Biochemist: The target is a DUF6916 domain-containing protein from Entotheonella: MARSLTPATFEGHEQETFYLMADETLVACELVEVERIKMPPPKKWGSAGHPLREEPFKIVFRGPLEHLLPQRTYPVRHDGLGELGGIFVVPIDKDEKGYYYEAIFN

The starting nanobody, numbered sequentially along its chain, is: EVQLVESGGGLVRAGGSLRLSCAASLRGISTSGLGVGWFRQDPGKEREFVAAISWGIDYPSYPDSVKGRFTISKDNARNAVYLQMNNLKPEDTAVYYCAVGKYSYLGFSEVDYWGQGTQVTVSS

Structural biologist: All structures and binding outcomes here are computed, and none has been tested by experiment.

Biochemist: The first step makes p.Ile57Leu in the binder's CDR2 and p.Tyr103Phe in CDR3. What happens?

Structural biologist: Ile57 rests against the target's Ile92, Asp93 and Tyr99, and Tyr103 against Ile92. The pair is predicted to strengthen binding and becomes the parent sequence. Those contacts persist, Leu57 also reaches target Pro91, and binder Phe39 and Phe49 meet the target around Lys44. Leucine's different branching may fit better, but neither change is tested alone.

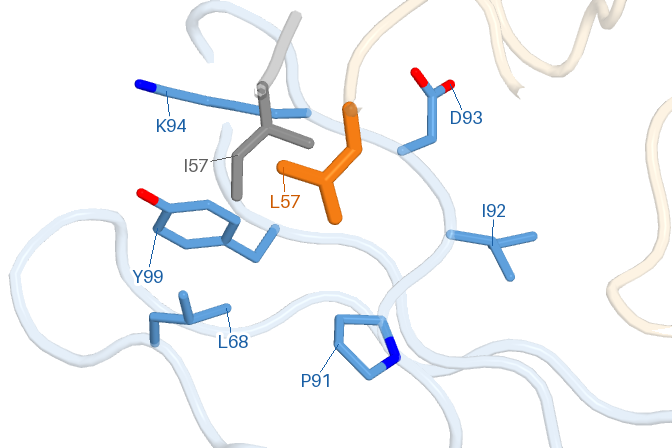
The p.Ile57Leu change beside target Pro91, Ile92, Asp93 and Tyr99, with the old side chain gray, the new orange and the target blue. Here and below, any dashes link polar atoms that lie close in one sampled model; some don't hold up in repeat predictions, and the text doesn't count them.

Biochemist: What about p.Tyr105Trp with p.Val111Met, both in CDR3?

Structural biologist: Tyr105 lies across target Phe88, Val90, Glu102 and Ile104, its backbone hydrogen-bonded to Glu102, while Val111 only grazes target Lys44. The result is computed to be very unfavorable. No reliable binding arrangement emerges, so crowding by the larger tryptophan is only a guess.

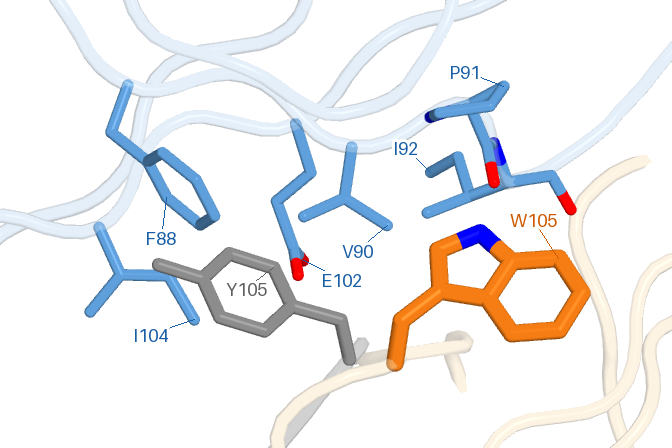
The p.Tyr105Trp change with target Phe88, Val90, Glu102 and Ile104.

Biochemist: And p.Gly56Asn in CDR2 with p.Phe108Tyr in CDR3?

Structural biologist: Both original residues hydrogen-bond through their backbones, Gly56 to target Asp93 and Phe108 to target Lys44 and Trp45. Predicted affinity is lower. Asn56 still bonds to Asp93, but Tyr108 has no lasting contact, and binder Leu106 loses target Trp45 and Gly46. Releasing that stretch of the target may be the cost.

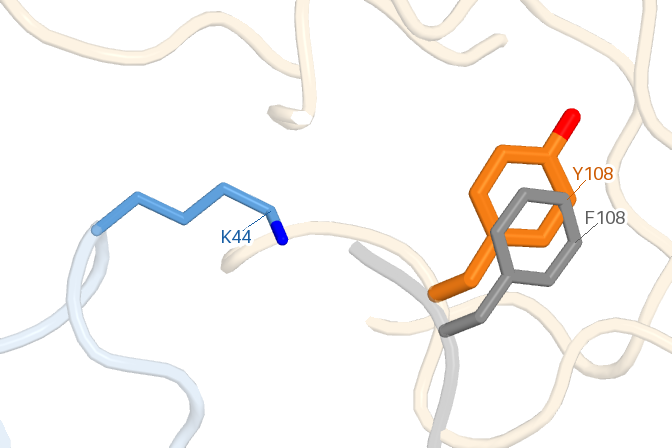
The p.Phe108Tyr change near target Lys44.

Biochemist: How does p.Leu106Phe fare alone?

Structural biologist: This CDR3 leucine touches target Trp45 and Ile104 and shares a backbone hydrogen bond with Gly46. The variant is predicted to bind much more weakly. Phe106 meets target Pro42 and Ile104, the binder shifts, and its Phe39 and Phe49 lose their contacts. The ring probably cannot fit where leucine sits.

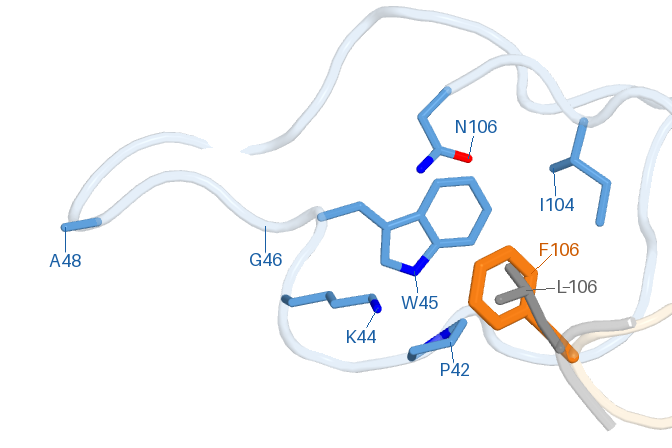
The p.Leu106Phe change among target Pro42, Trp45, Gly46 and Ile104.

Biochemist: Suppose the reversal p.Leu57Ile comes with p.Tyr105Phe.

Structural biologist: Leu57 covers target Pro91, Ile92, Asp93 and Tyr99, and Tyr105 the patch including Phe88. This design is inferior by the score. Ile57 keeps the same partners, but Phe105 misses Phe88, and binder Gly56 and Leu106 lose backbone hydrogen bonds. The tyrosine hydroxyl may help seat the ring, though the reversal could also matter.

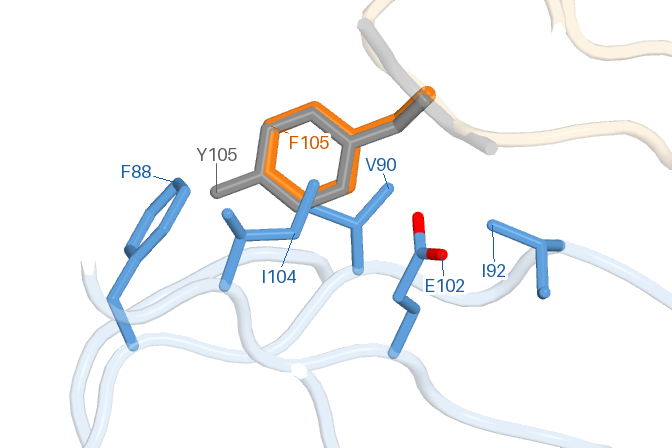
The p.Tyr105Phe change beside target Phe88, Val90, Glu102 and Ile104.

Biochemist: What does p.Gly33Arg do in CDR1?

Structural biologist: Gly33 offers just a backbone hydrogen bond to target Asp93. With arginine, predicted affinity is higher, and the change joins the parent sequence. Arg33 keeps that bond, forms a salt bridge with target Glu33 and leans on Asp93 and Tyr100. A long, positive side chain seems to suit this acidic spot, outweighing some contacts lost at target Lys44 and Gly46.

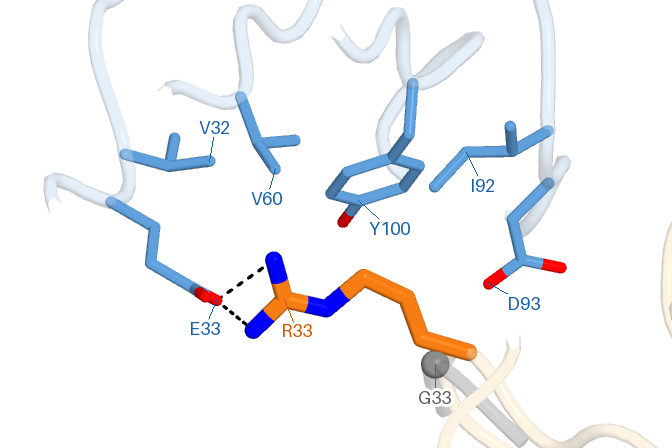
The p.Gly33Arg change with target Glu33, Asp93 and Tyr100.

Biochemist: The next step combines p.Leu57Tyr and p.Tyr105Lys.

Structural biologist: Leu57 sits on target Pro91 through Asp93 and Tyr99, and Tyr105 on the Phe88 patch. Together the changes are predicted to weaken binding greatly. Tyr57 keeps leucine's partners, but Lys105 loses packing with target Phe88 and Glu102, and binder Tyr59 loses its hydrogen bond to target Gln71. Charge may suit this largely nonpolar patch poorly, even with a glutamate nearby.

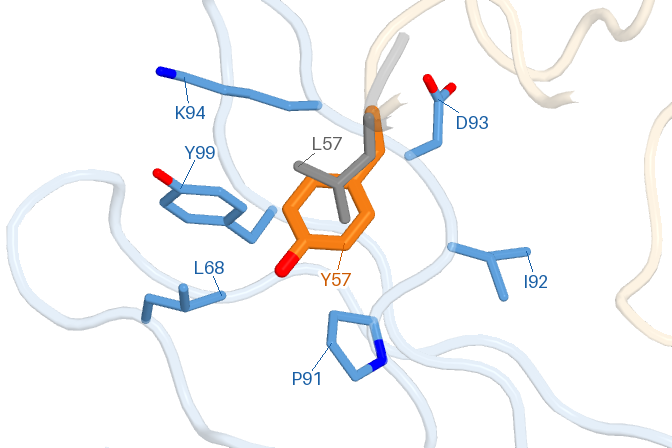
The p.Leu57Tyr change beside target Pro91, Ile92, Asp93 and Tyr99.

Biochemist: And p.Ser104Asp by itself, in CDR3?

Structural biologist: Ser104 hydrogen-bonds to target Glu102. Replacing it is computed to be highly unfavorable. Asp104 touches target Ile104, but loses the bond and puts a negative charge beside Glu102. Trading a hydrogen-bond donor for a repelling carboxylate is the likely problem.

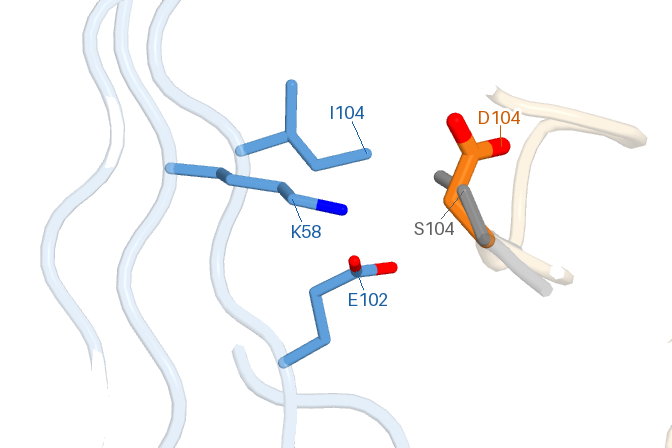
The p.Ser104Asp change near target Lys58, Glu102 and Ile104.

Biochemist: What about p.Lys102Arg with p.Ser104Asn in the same loop?

Structural biologist: Binder Lys102 forms a salt bridge with target Glu33, and Ser104 bonds to target Glu102. Predicted affinity is far lower. Arg102 preserves the bridge but lies near the target's positive Lys58, while Asn104 touches target Ile104 without bonding to Glu102. Both serine replacements lose that bond, suggesting it matters, although arginine may share the blame.

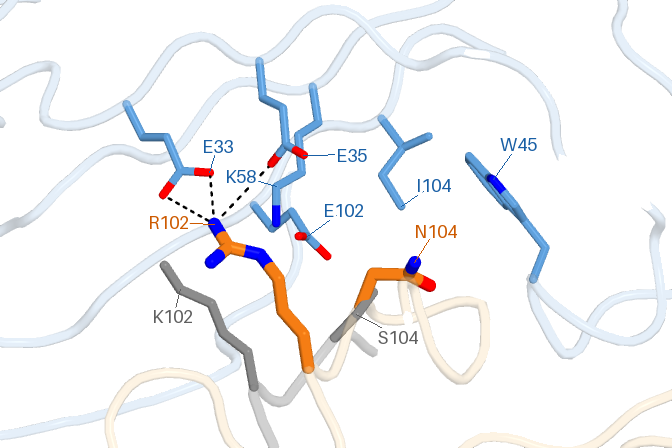
The p.Lys102Arg and p.Ser104Asn changes with target Glu33, Lys58, Glu102 and Ile104.

Biochemist: How does p.Gly56Asn do alongside p.Tyr105Asp?

Structural biologist: Gly56 now only skims target Asp93 and Lys94, while Tyr105 covers its four partners. The variant is predicted to bind more weakly. Asn56 hydrogen-bonds to Asp93, but Asp105 retains only target Val90 and the backbone bond, and binder Lys102 loses its salt bridge. A short, charged side chain probably covers too little of the nonpolar surface.

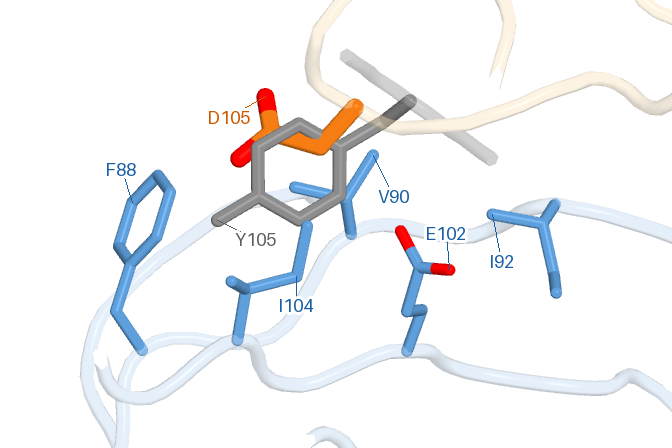
The p.Tyr105Asp change beside target Phe88, Val90, Glu102 and Ile104.

Biochemist: Then p.Arg33Tyr with p.Ser54Ile?

Structural biologist: Arg33 engages target Glu33, Asp93 and Tyr100, and Ser54, in CDR2, hydrogen-bonds to the backbone of target Ile92. This pair is far inferior by the score. The binder cannot be placed with confidence, so there are no new contacts to read. Removing both the positive charge and the serine hydroxyl is a plausible cause.

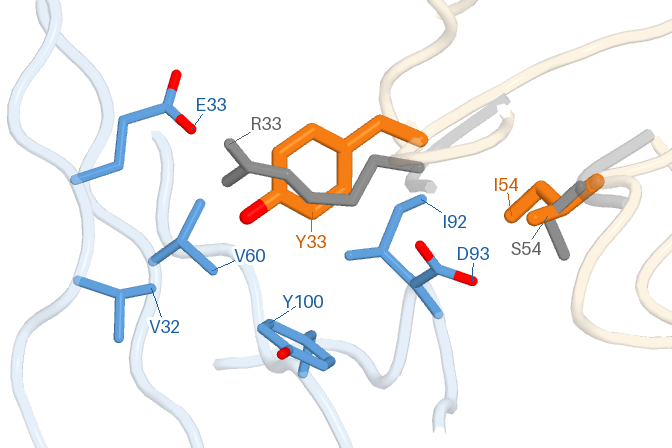
The p.Arg33Tyr and p.Ser54Ile changes with target Glu33, Ile92, Asp93 and Tyr100.

Biochemist: What comes of p.Gly56Phe plus p.Ser104Asp?

Structural biologist: Gly56 lightly brushes target Asp93 and Lys94, and Ser104 has its bond to target Glu102. The combination is predicted to weaken binding sharply, and it yields no dependable complex. Asp104 is already very costly alone, so this says little about phenylalanine.

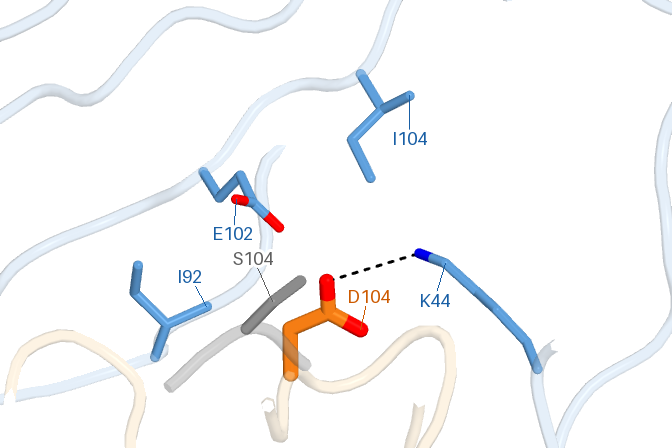
The p.Ser104Asp change near target Lys44, Ile92, Glu102 and Ile104.

Biochemist: And p.Tyr105Met alone?

Structural biologist: Tyr105 spans target Phe88, Val90, Glu102 and Ile104. Predicted affinity is about unchanged, and the parent sequence keeps tyrosine. Met105 exchanges Phe88 for target Ile92 and holds the backbone bond. Binder Ser32 gains a hydrogen bond to target Asp95, while binder Tyr59 loses its bond to Gln71. A flexible, nonpolar side chain can apparently substitute here, even without Phe88.

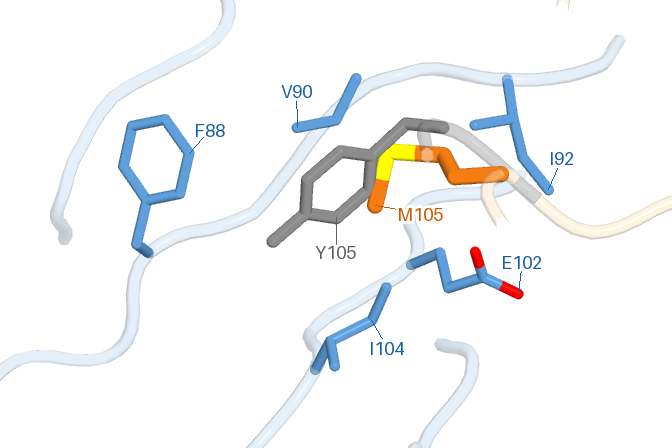
The p.Tyr105Met change among target Phe88, Val90, Ile92, Glu102 and Ile104.

Biochemist: What does p.Phe103Trp do?

Structural biologist: Phe103 rests on target Ile92. Enlarging it is computed to be strongly unfavorable. Trp103 still touches Ile92, but binder Ser54 loses its hydrogen bond to that residue's backbone. The bigger ring may push CDR2 out of position.

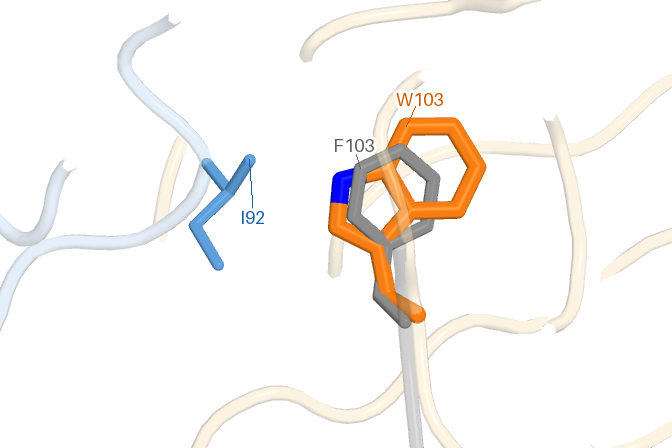
The p.Phe103Trp change beside target Ile92.

Biochemist: How about p.Arg33Lys with p.Tyr105Val?

Structural biologist: Arg33 bridges to target Glu33 and touches Asp93 and Tyr100, while Tyr105 fills the Phe88 patch. The design is predicted to bind far more weakly. Lys33 keeps the salt bridge and backbone bond, whereas Val105 lies against only target Val90 and Ile104. Valine's short reach is the likelier cause, though this step cannot separate the two.

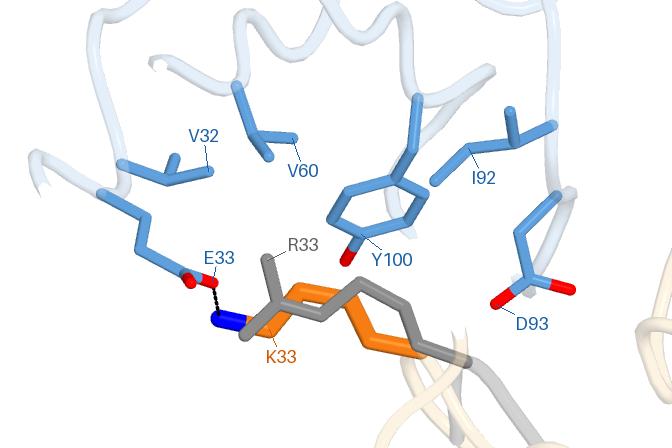
The p.Arg33Lys change with target Glu33, Val60, Asp93 and Tyr100.

Biochemist: And the neighboring changes p.Tyr105Glu and p.Leu106Trp?

Structural biologist: Tyr105 has its usual four partners, and Leu106 now touches only target Ile104. Predicted affinity is lower. Trp106 adds target Ile37, while Glu105 loses Phe88 and brings its charge close to target Glu102. That repulsion may outweigh the added packing, or the bulkier residue at 106 may itself hurt.

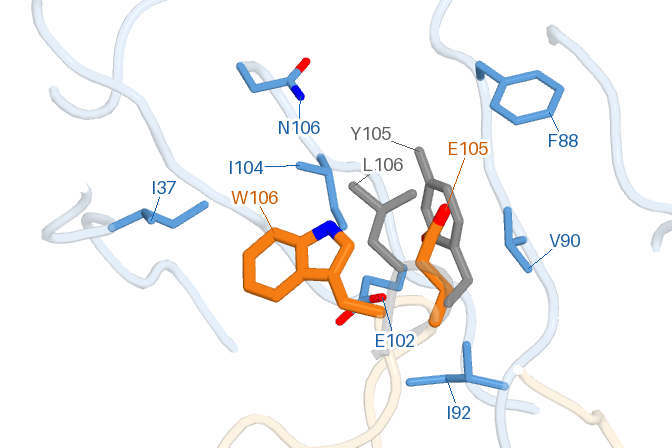
The p.Tyr105Glu and p.Leu106Trp changes with target Ile37, Phe88, Glu102 and Ile104.

Biochemist: What happens with p.Ser32Tyr and p.Arg33Lys in CDR1?

Structural biologist: Ser32 scarcely reaches target Asp93, while Arg33 holds target Glu33, Asp93 and Tyr100. This design is predicted to bind more tightly and becomes the parent sequence. Tyr32 hydrogen-bonds to Glu33 and lies against Tyr100. Lys33 keeps the salt bridge and backbone bond and touches target Ile92, despite nearing Lys58. Binder Ser109 gains a hydrogen bond to Lys58, while binder Lys102 loses its bridge. The two new residues seem to share the Glu33 site well, but neither can be credited alone.

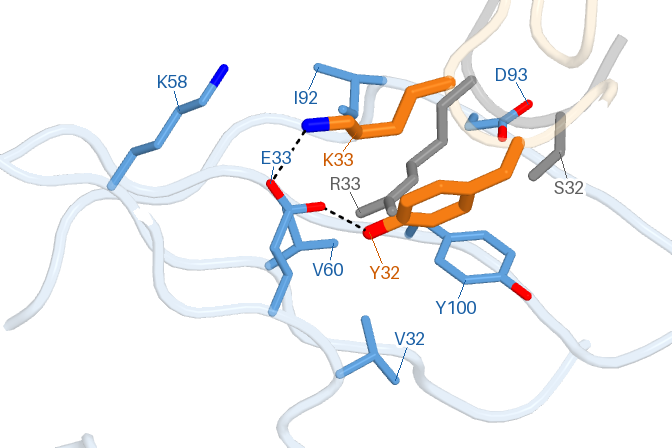
The p.Ser32Tyr and p.Arg33Lys changes with target Glu33, Lys58, Ile92, Asp93 and Tyr100.

Biochemist: How does p.Tyr105Met fare on this parent sequence?

Structural biologist: Tyr105 still covers target Phe88, Val90, Glu102 and Ile104. This time methionine is inferior by the score. It again trades Phe88 for Ile92, and binder Tyr59 again loses its bond. Now binder Lys33 also loses target Ile92, and Ser109 its bond to target Lys58. Those extra losses may explain why a previously neutral change is costly here.

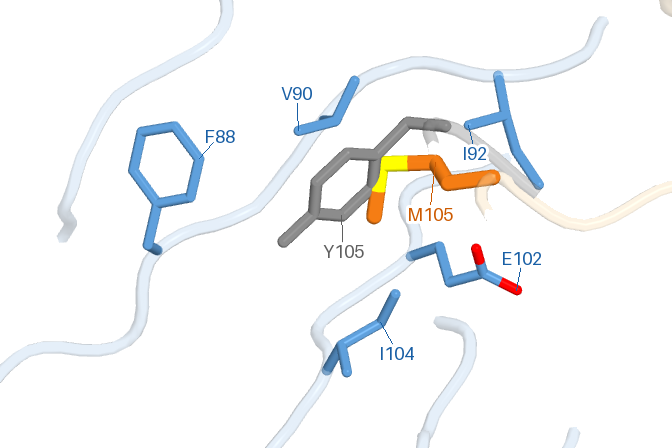
The p.Tyr105Met change beside target Phe88, Val90, Ile92, Glu102 and Ile104.

Biochemist: Which design is best overall?

Structural biologist: The one carrying p.Ser32Tyr, p.Gly33Lys, p.Ile57Leu and p.Tyr103Phe. Its interface is modelled with confidence, and its predicted affinity is far higher than the starting nanobody's: EVQLVESGGGLVRAGGSLRLSCAASLRGISTYKLGVGWFRQDPGKEREFVAAISWGLDYPSYPDSVKGRFTISKDNARNAVYLQMNNLKPEDTAVYYCAVGKFSYLGFSEVDYWGQGTQVTVSS

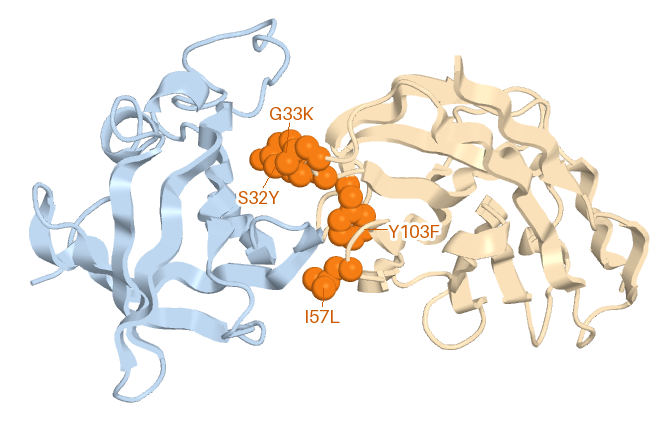
The whole final complex, with the target pale blue, the binder pale orange and side chains that differ from the start as orange spheres.

Biochemist: So what does this target want from a binder?

Structural biologist: The predictions favor covering its exposed strands with nonpolar side chains while pairing the nearby acidic residues. In CDR1, that means lysine or arginine at 33 for target Glu33, with the best design combining lysine and Tyr32. In CDR2, they favor keeping Ser54 bonded to the backbone of target Ile92, Leu57 against target Pro91 through Asp93, and Tyr59 bonded to target Gln71.

In CDR3, they favor Phe103 on target Ile92, a small hydrogen-bond donor, serine, at 104 for target Glu102, and Leu106 on target Ile104. Tyrosine is the most dependable residue at 105 for the target's Phe88 and Val90 patch, with methionine matching it in only one background.

They argue against aspartate at binder position 104, tryptophan at 103 and phenylalanine at 106. Charged, short or oversized residues at 105 also look unfavorable, though that evidence comes entirely from paired changes.